The starting design was an 83-residue minibinder modelled against the PRC barrel domain of ribosome maturation factor RimM from Syntrophus aciditrophicus. Every structure and outcome described here was computed rather than measured.

Target sequence: GDEYYWRDLMGLQVVTEEGRFLGRIESIFPTGSNDVYVCAGGSREILLPAISDVILKIDLDKKEMVVRLLPGL

Starting binder sequence: DEEIEEIIEEEVEELVREIRRLARSRGFKFFKKDGPEGERKMYAVFRRQLRRLLRRAKTEAARRRAGRKALRNQLYLMELANQ

The binder met the target through a loop and two helices. The loop ran alongside target P30, T31 and G32. Helix 2 set K41 and M42 against target F29 and V45 against target E45 and L47, while its R48 formed a salt bridge with that same E45. Helix 3 brought L77 and L80 to a hydrophobic patch formed by target L47, P49, I51 and L73, and the binder's C-terminal backbone hydrogen-bonded to target S33 and N34.

Each variant carried one swap in the binder and was compared with the baseline, the best design up to that point.

## Variant 1: V45S

V45S replaced the helix 2 valine that lay against target E45 and L47. The swap was predicted to be deleterious and was dropped. No reliable pose emerged, but a small, polar serine probably covered the target leucine less well than valine did.

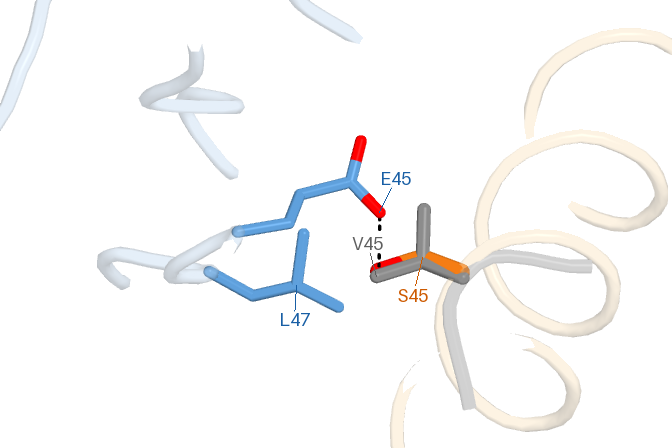
V45S near target E45 and L47, with the old side chain in gray, the new one in orange and target residues in blue. Each close-up shows one of several predicted models, with close polar atoms joined by dashes; the text follows the consensus of the predictions, so the two can differ.

## Variant 2: D34A

In the binder's loop, D34A trimmed an aspartate that rested on target P30. This was predicted to be beneficial, and the variant became the baseline. Alanine kept the proline contact. Elsewhere, binder N73 gained a hydrogen bond to the backbone of target G72, and the backbone of binder A81 lost one to target T31. A methyl group likely suited the nonpolar proline ring better than a carboxylate, which is costly to shield from water.

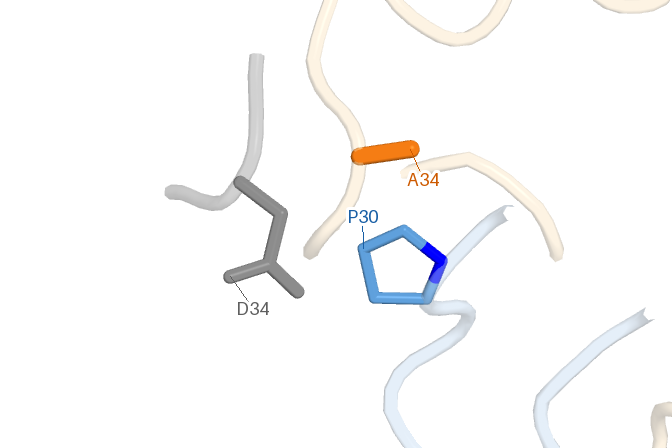
D34A beside target P30.

## Variant 3: K33R

K33R altered the neighboring loop lysine, which touched target P30, T31 and G32. Although it preserved the charge, the swap was predicted to be deleterious. Arginine kept only the P30 packing and hydrogen-bonded to the backbone of target T31, while binder A81 regained its bond to that threonine. The added bonds may not have repaid the looser fit along the target.

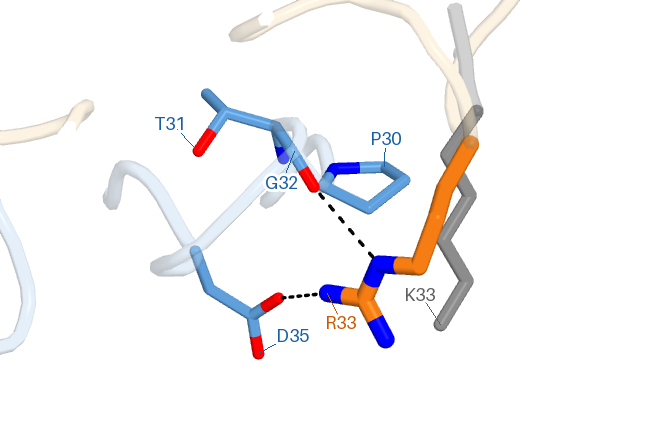
K33R with target P30, T31, G32 and D35.

## Variant 4: M42I

M42I put isoleucine in place of the helix 2 methionine on target F29. The effect was predicted to be strongly deleterious, and the complex could not be modelled with confidence. Isoleucine branches close to the backbone and perhaps could not follow the aromatic ring as flexible methionine did.

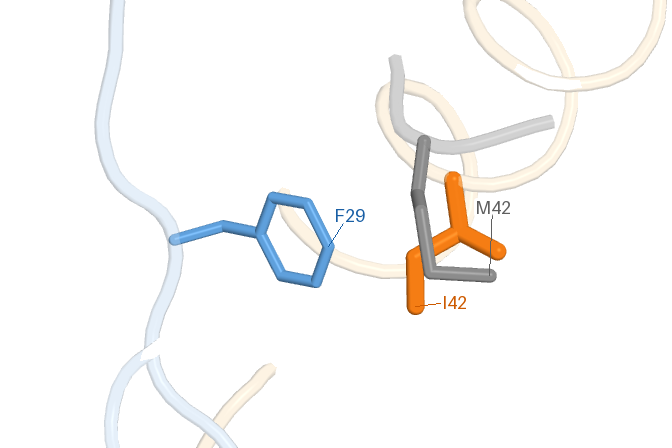
M42I beside target F29.

## Variant 5: A81Y

A81Y enlarged a helix 3 alanine whose backbone hydrogen-bonded to target N34. It was predicted to be neutral, so alanine stayed. Tyrosine reached target V36 and P49, and hydrogen bonds to target T31 and the L47 backbone replaced those to N34. Among other shifts, binder K41 gained a salt bridge to target E45, but binder M42 left target F29 and binder Q49 lost its bond to the E45 backbone. Gains and losses apparently cancelled.

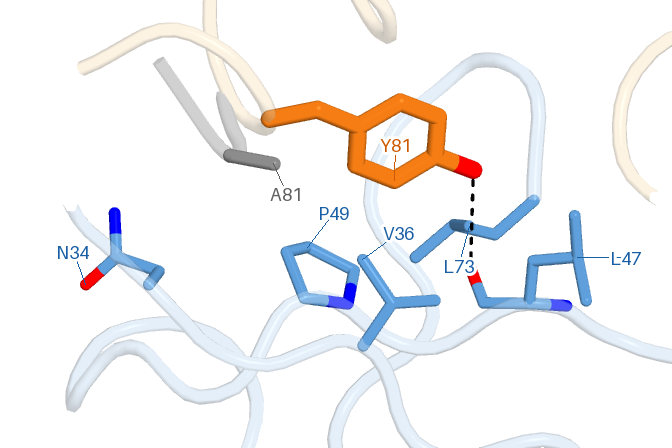
A81Y among target N34, V36, L47, P49 and L73.

## Variant 6: L77K

L77K introduced lysine where a helix 3 leucine contacted target L47, P49 and L73. Lysine was predicted to be highly deleterious. The binder's placement was uncertain, though the cost of burying a charge among three nonpolar side chains offered a likely explanation.

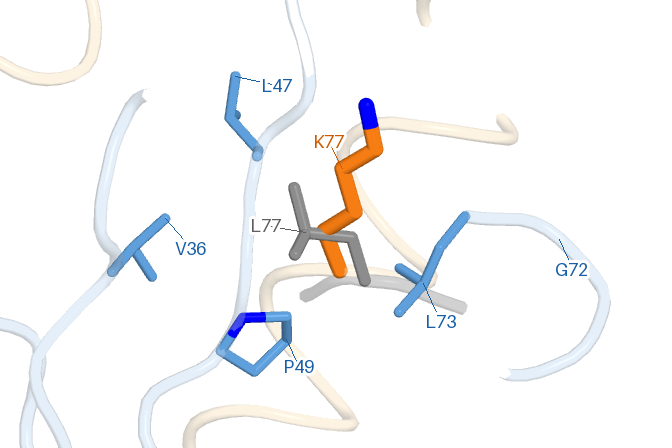
L77K with target V36, L47, P49, G72 and L73.

## Variant 7: A34I

A34I gave the loop alanine on target P30 a larger hydrophobic side chain. This swap was predicted to be strongly deleterious and yielded no dependable pose. Together with D34A, it suggested that small size mattered here and that hydrophobicity alone was not enough.

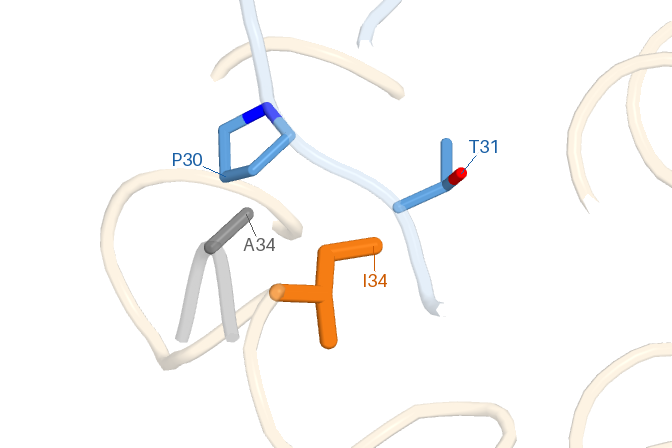
A34I near target P30 and T31.

## Variant 8: Y76F

Y76F removed the hydroxyl from a helix 3 tyrosine that grazed target L70 and P71. The change was predicted to be neutral and was not kept. Phenylalanine settled against target G72, to which binder N73 no longer hydrogen-bonded, and binder R52 traded contact with target R44 for a bond to the target S43 backbone. The hydroxyl seemed to contribute little.

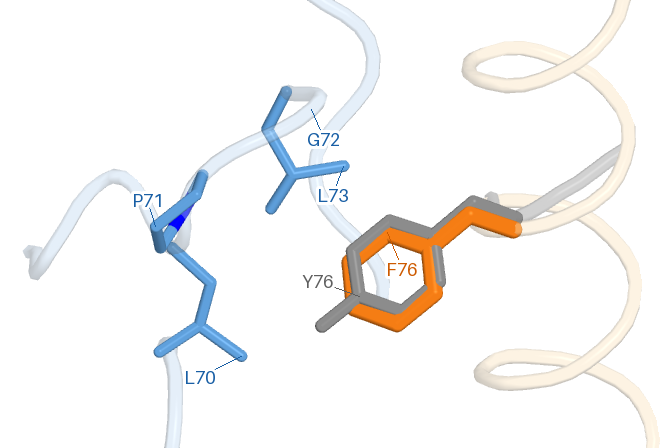
Y76F alongside target L70, P71, G72 and L73.

## Variant 9: N82S

At the end of helix 3, N82S shortened an asparagine in faint contact with target S33. Serine was predicted to be beneficial, making D34A/N82S the baseline. Its backbone hydrogen-bonded to target S33. Binder R52 also gained a bond to the target S43 backbone, while the binder L80 backbone lost one to target N34. Since serine bonded through its main chain, the smaller side chain may simply have let the helix end sit more comfortably.

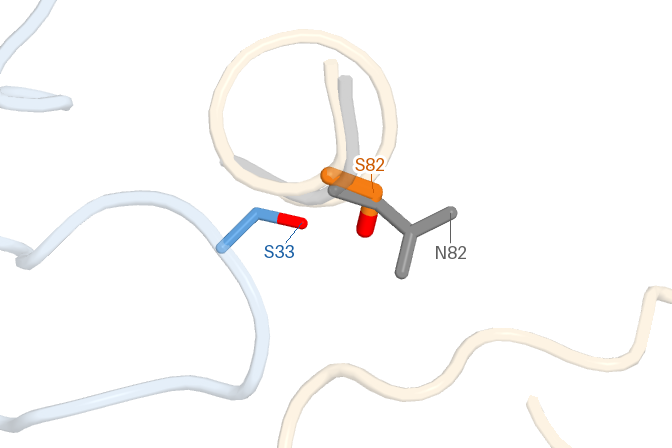
N82S beside target S33.

## Variant 10: K41I

K41I exchanged the helix 2 lysine on target F29 for isoleucine. It was predicted to be markedly deleterious. The F29 contact survived, but binder F30, K33 and R52 lost their respective contacts with target V36, T31 and S43. Replacing a long, charged chain with a branched, nonpolar one may have shifted how the binder sat.

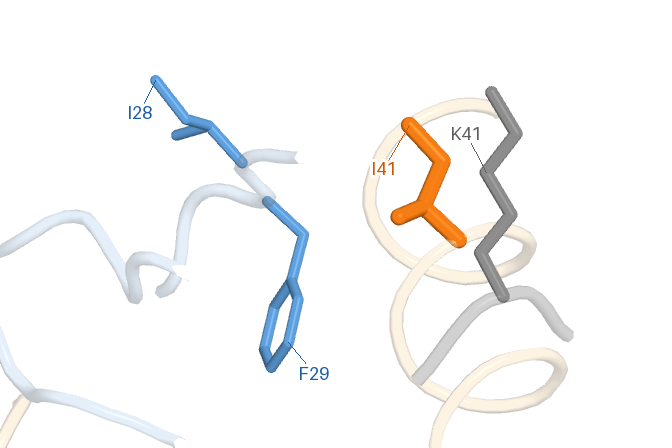
K41I near target I28 and F29.

## Variant 11: K41W

K41W replaced the same lysine, offering target F29 an aromatic partner. Tryptophan, too, was predicted to be strongly deleterious, and no trustworthy pose was found. Both swaps removed charge and flexibility, so either property could have been what favored lysine.

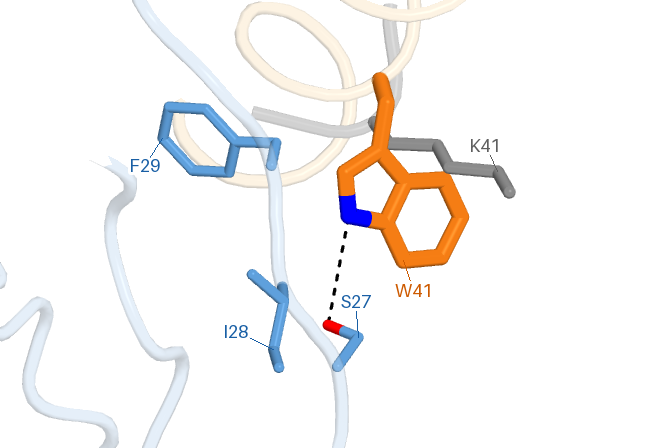
K41W with target S27, I28 and F29.

## Variant 12: L77F

L77F substituted phenylalanine for the leucine on target L47, P49 and L73. The swap was predicted to be beneficial, and the baseline became D34A/L77F/N82S. The ring retained all three contacts and added target V36. Binder Y76 came against target P71, although binder F30, K33 and V45 lost contact with target V36, T31 and F29, respectively. The larger nonpolar side chain probably filled the hydrophobic patch more completely.

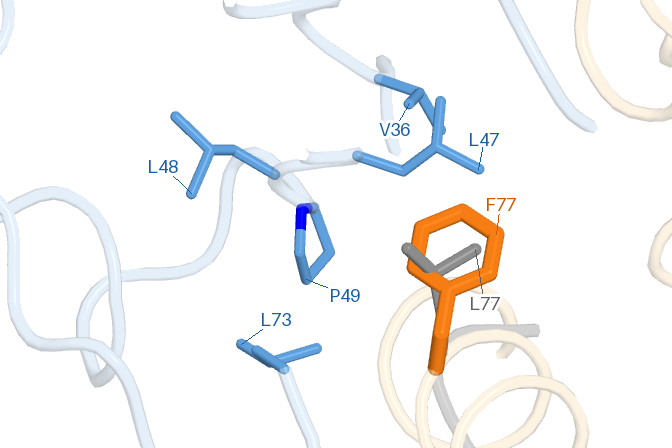
L77F among target V36, L47, L48, P49 and L73.

## Variant 13: G38E

G38E added a side chain to a helix 2 glycine that only brushed target F29. Glutamate was predicted to be highly deleterious, even though it made contact with target F29 and P30. It plausibly crowded that surface or forced a charge against two nonpolar rings.

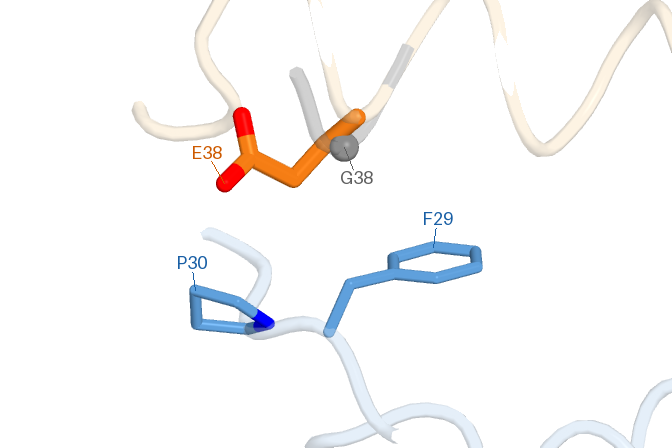
G38E near target F29 and P30.

## Variant 14: F77R

F77R placed arginine where the binder's phenylalanine covered target V36, L47, P49 and L73. The result was predicted to be strongly deleterious. The model gave no firm placement, but as with lysine, a charged group was presumably ill suited to this patch.

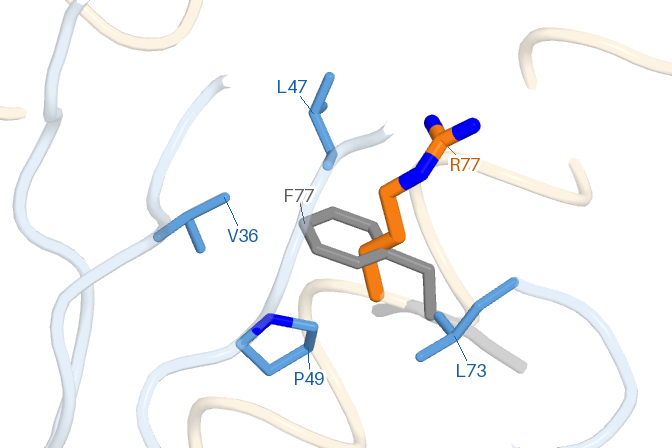
F77R with target V36, L47, P49 and L73.

## Variant 15: A34R

A34R lengthened the loop alanine, which in this baseline lightly touched target P30, T31 and G32. Arginine was predicted to be severely deleterious and left the pose unresolved. That both a charged and a nonpolar large residue fared badly pointed to limited room at this position.

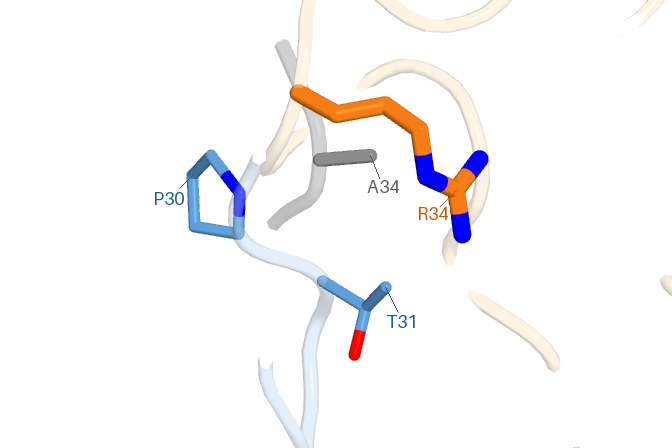
A34R laid onto the baseline's pose, with target P30 and T31.

## Variant 16: K29L

K29L changed a loop lysine in marginal contact with target G32. It was predicted to be strongly deleterious. Leucine made similarly slight contact, while binder K33 regained target T31 and binder M42 lost target F29. That loss may have mattered, but the local contacts did not explain so large an effect.

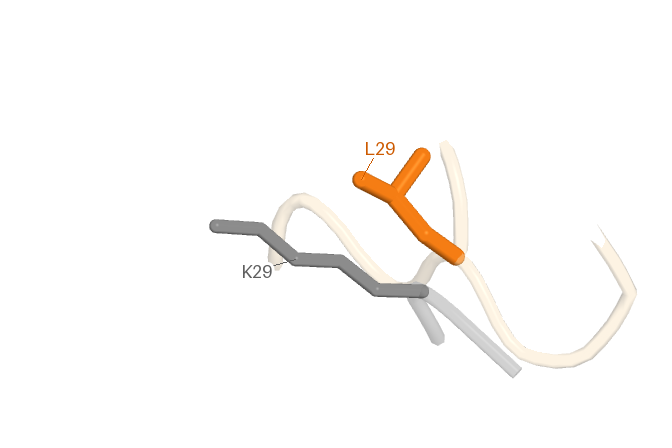
K29L, with no target residue near enough to be drawn.

## Variant 17: M42F

M42F set an aromatic ring in place of the binder methionine on target F29. This was predicted to be highly deleterious. Phenylalanine touched target F29 and L47, and binder K33 gained target P30 and T31, but binder L80 lost target L73. Like isoleucine, the less pliable residue may have fitted poorly, here possibly at the expense of helix 3.

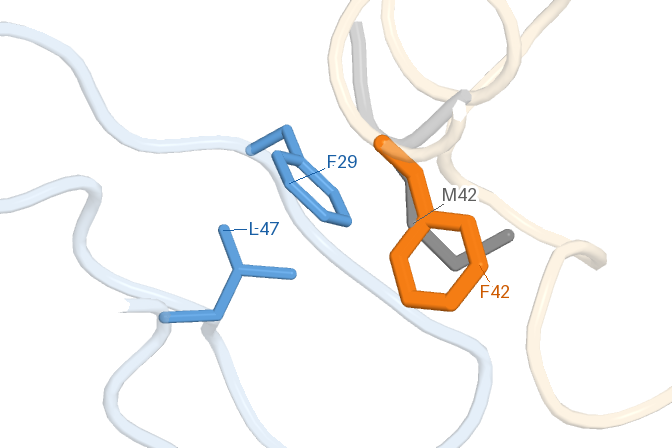
M42F near target F29 and L47.

## What the target favors

The best design was D34A/L77F/N82S, predicted to be a large improvement on the start.

Its sequence: DEEIEEIIEEEVEELVREIRRLARSRGFKFFKKAGPEGERKMYAVFRRQLRRLLRRAKTEAARRRAGRKALRNQLYFMELASQ

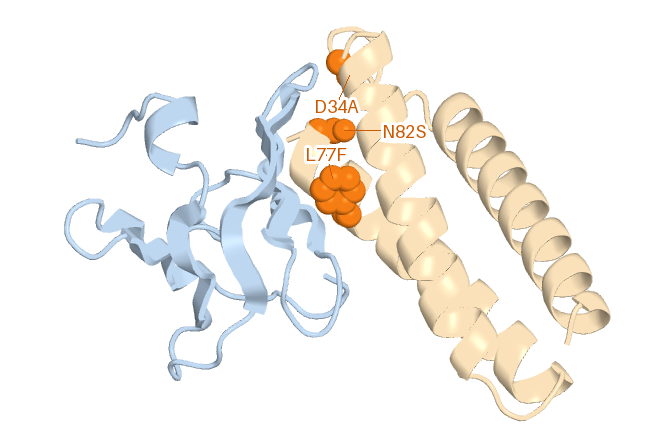
The whole final complex, with the target in pale blue, the binder in pale orange and side chains that differ from the start as orange spheres.

The predictions favor a large nonpolar residue at binder position 77, covering target V36, L47, P49 and L73. Phenylalanine did better than leucine, and positive charges did far worse. Binder L80 extended this hydrophobic contact, while position 76 accepted either tyrosine or phenylalanine. Binder residues 81 to 83 held target S33 and N34 through backbone hydrogen bonds, with serine preferred to asparagine at 82 and no net gain from tyrosine at 81.

On helix 2, the predictions favor flexible, unbranched K41 and M42 against target F29, glycine over glutamate at 38, and valine over serine at 45. Binder R48, Q49 and R52 supplied polar links to target E45 and S43, though no swap tested them. In the binder's loop, the preferred residues were a small alanine at 34 and lysines at 29 and 33.

The changes to avoid, by these predictions, are charged groups pressed into the nonpolar patch, bulk at binder position 34 beside target P30, and branched or aromatic replacements against target F29, even when they add contacts.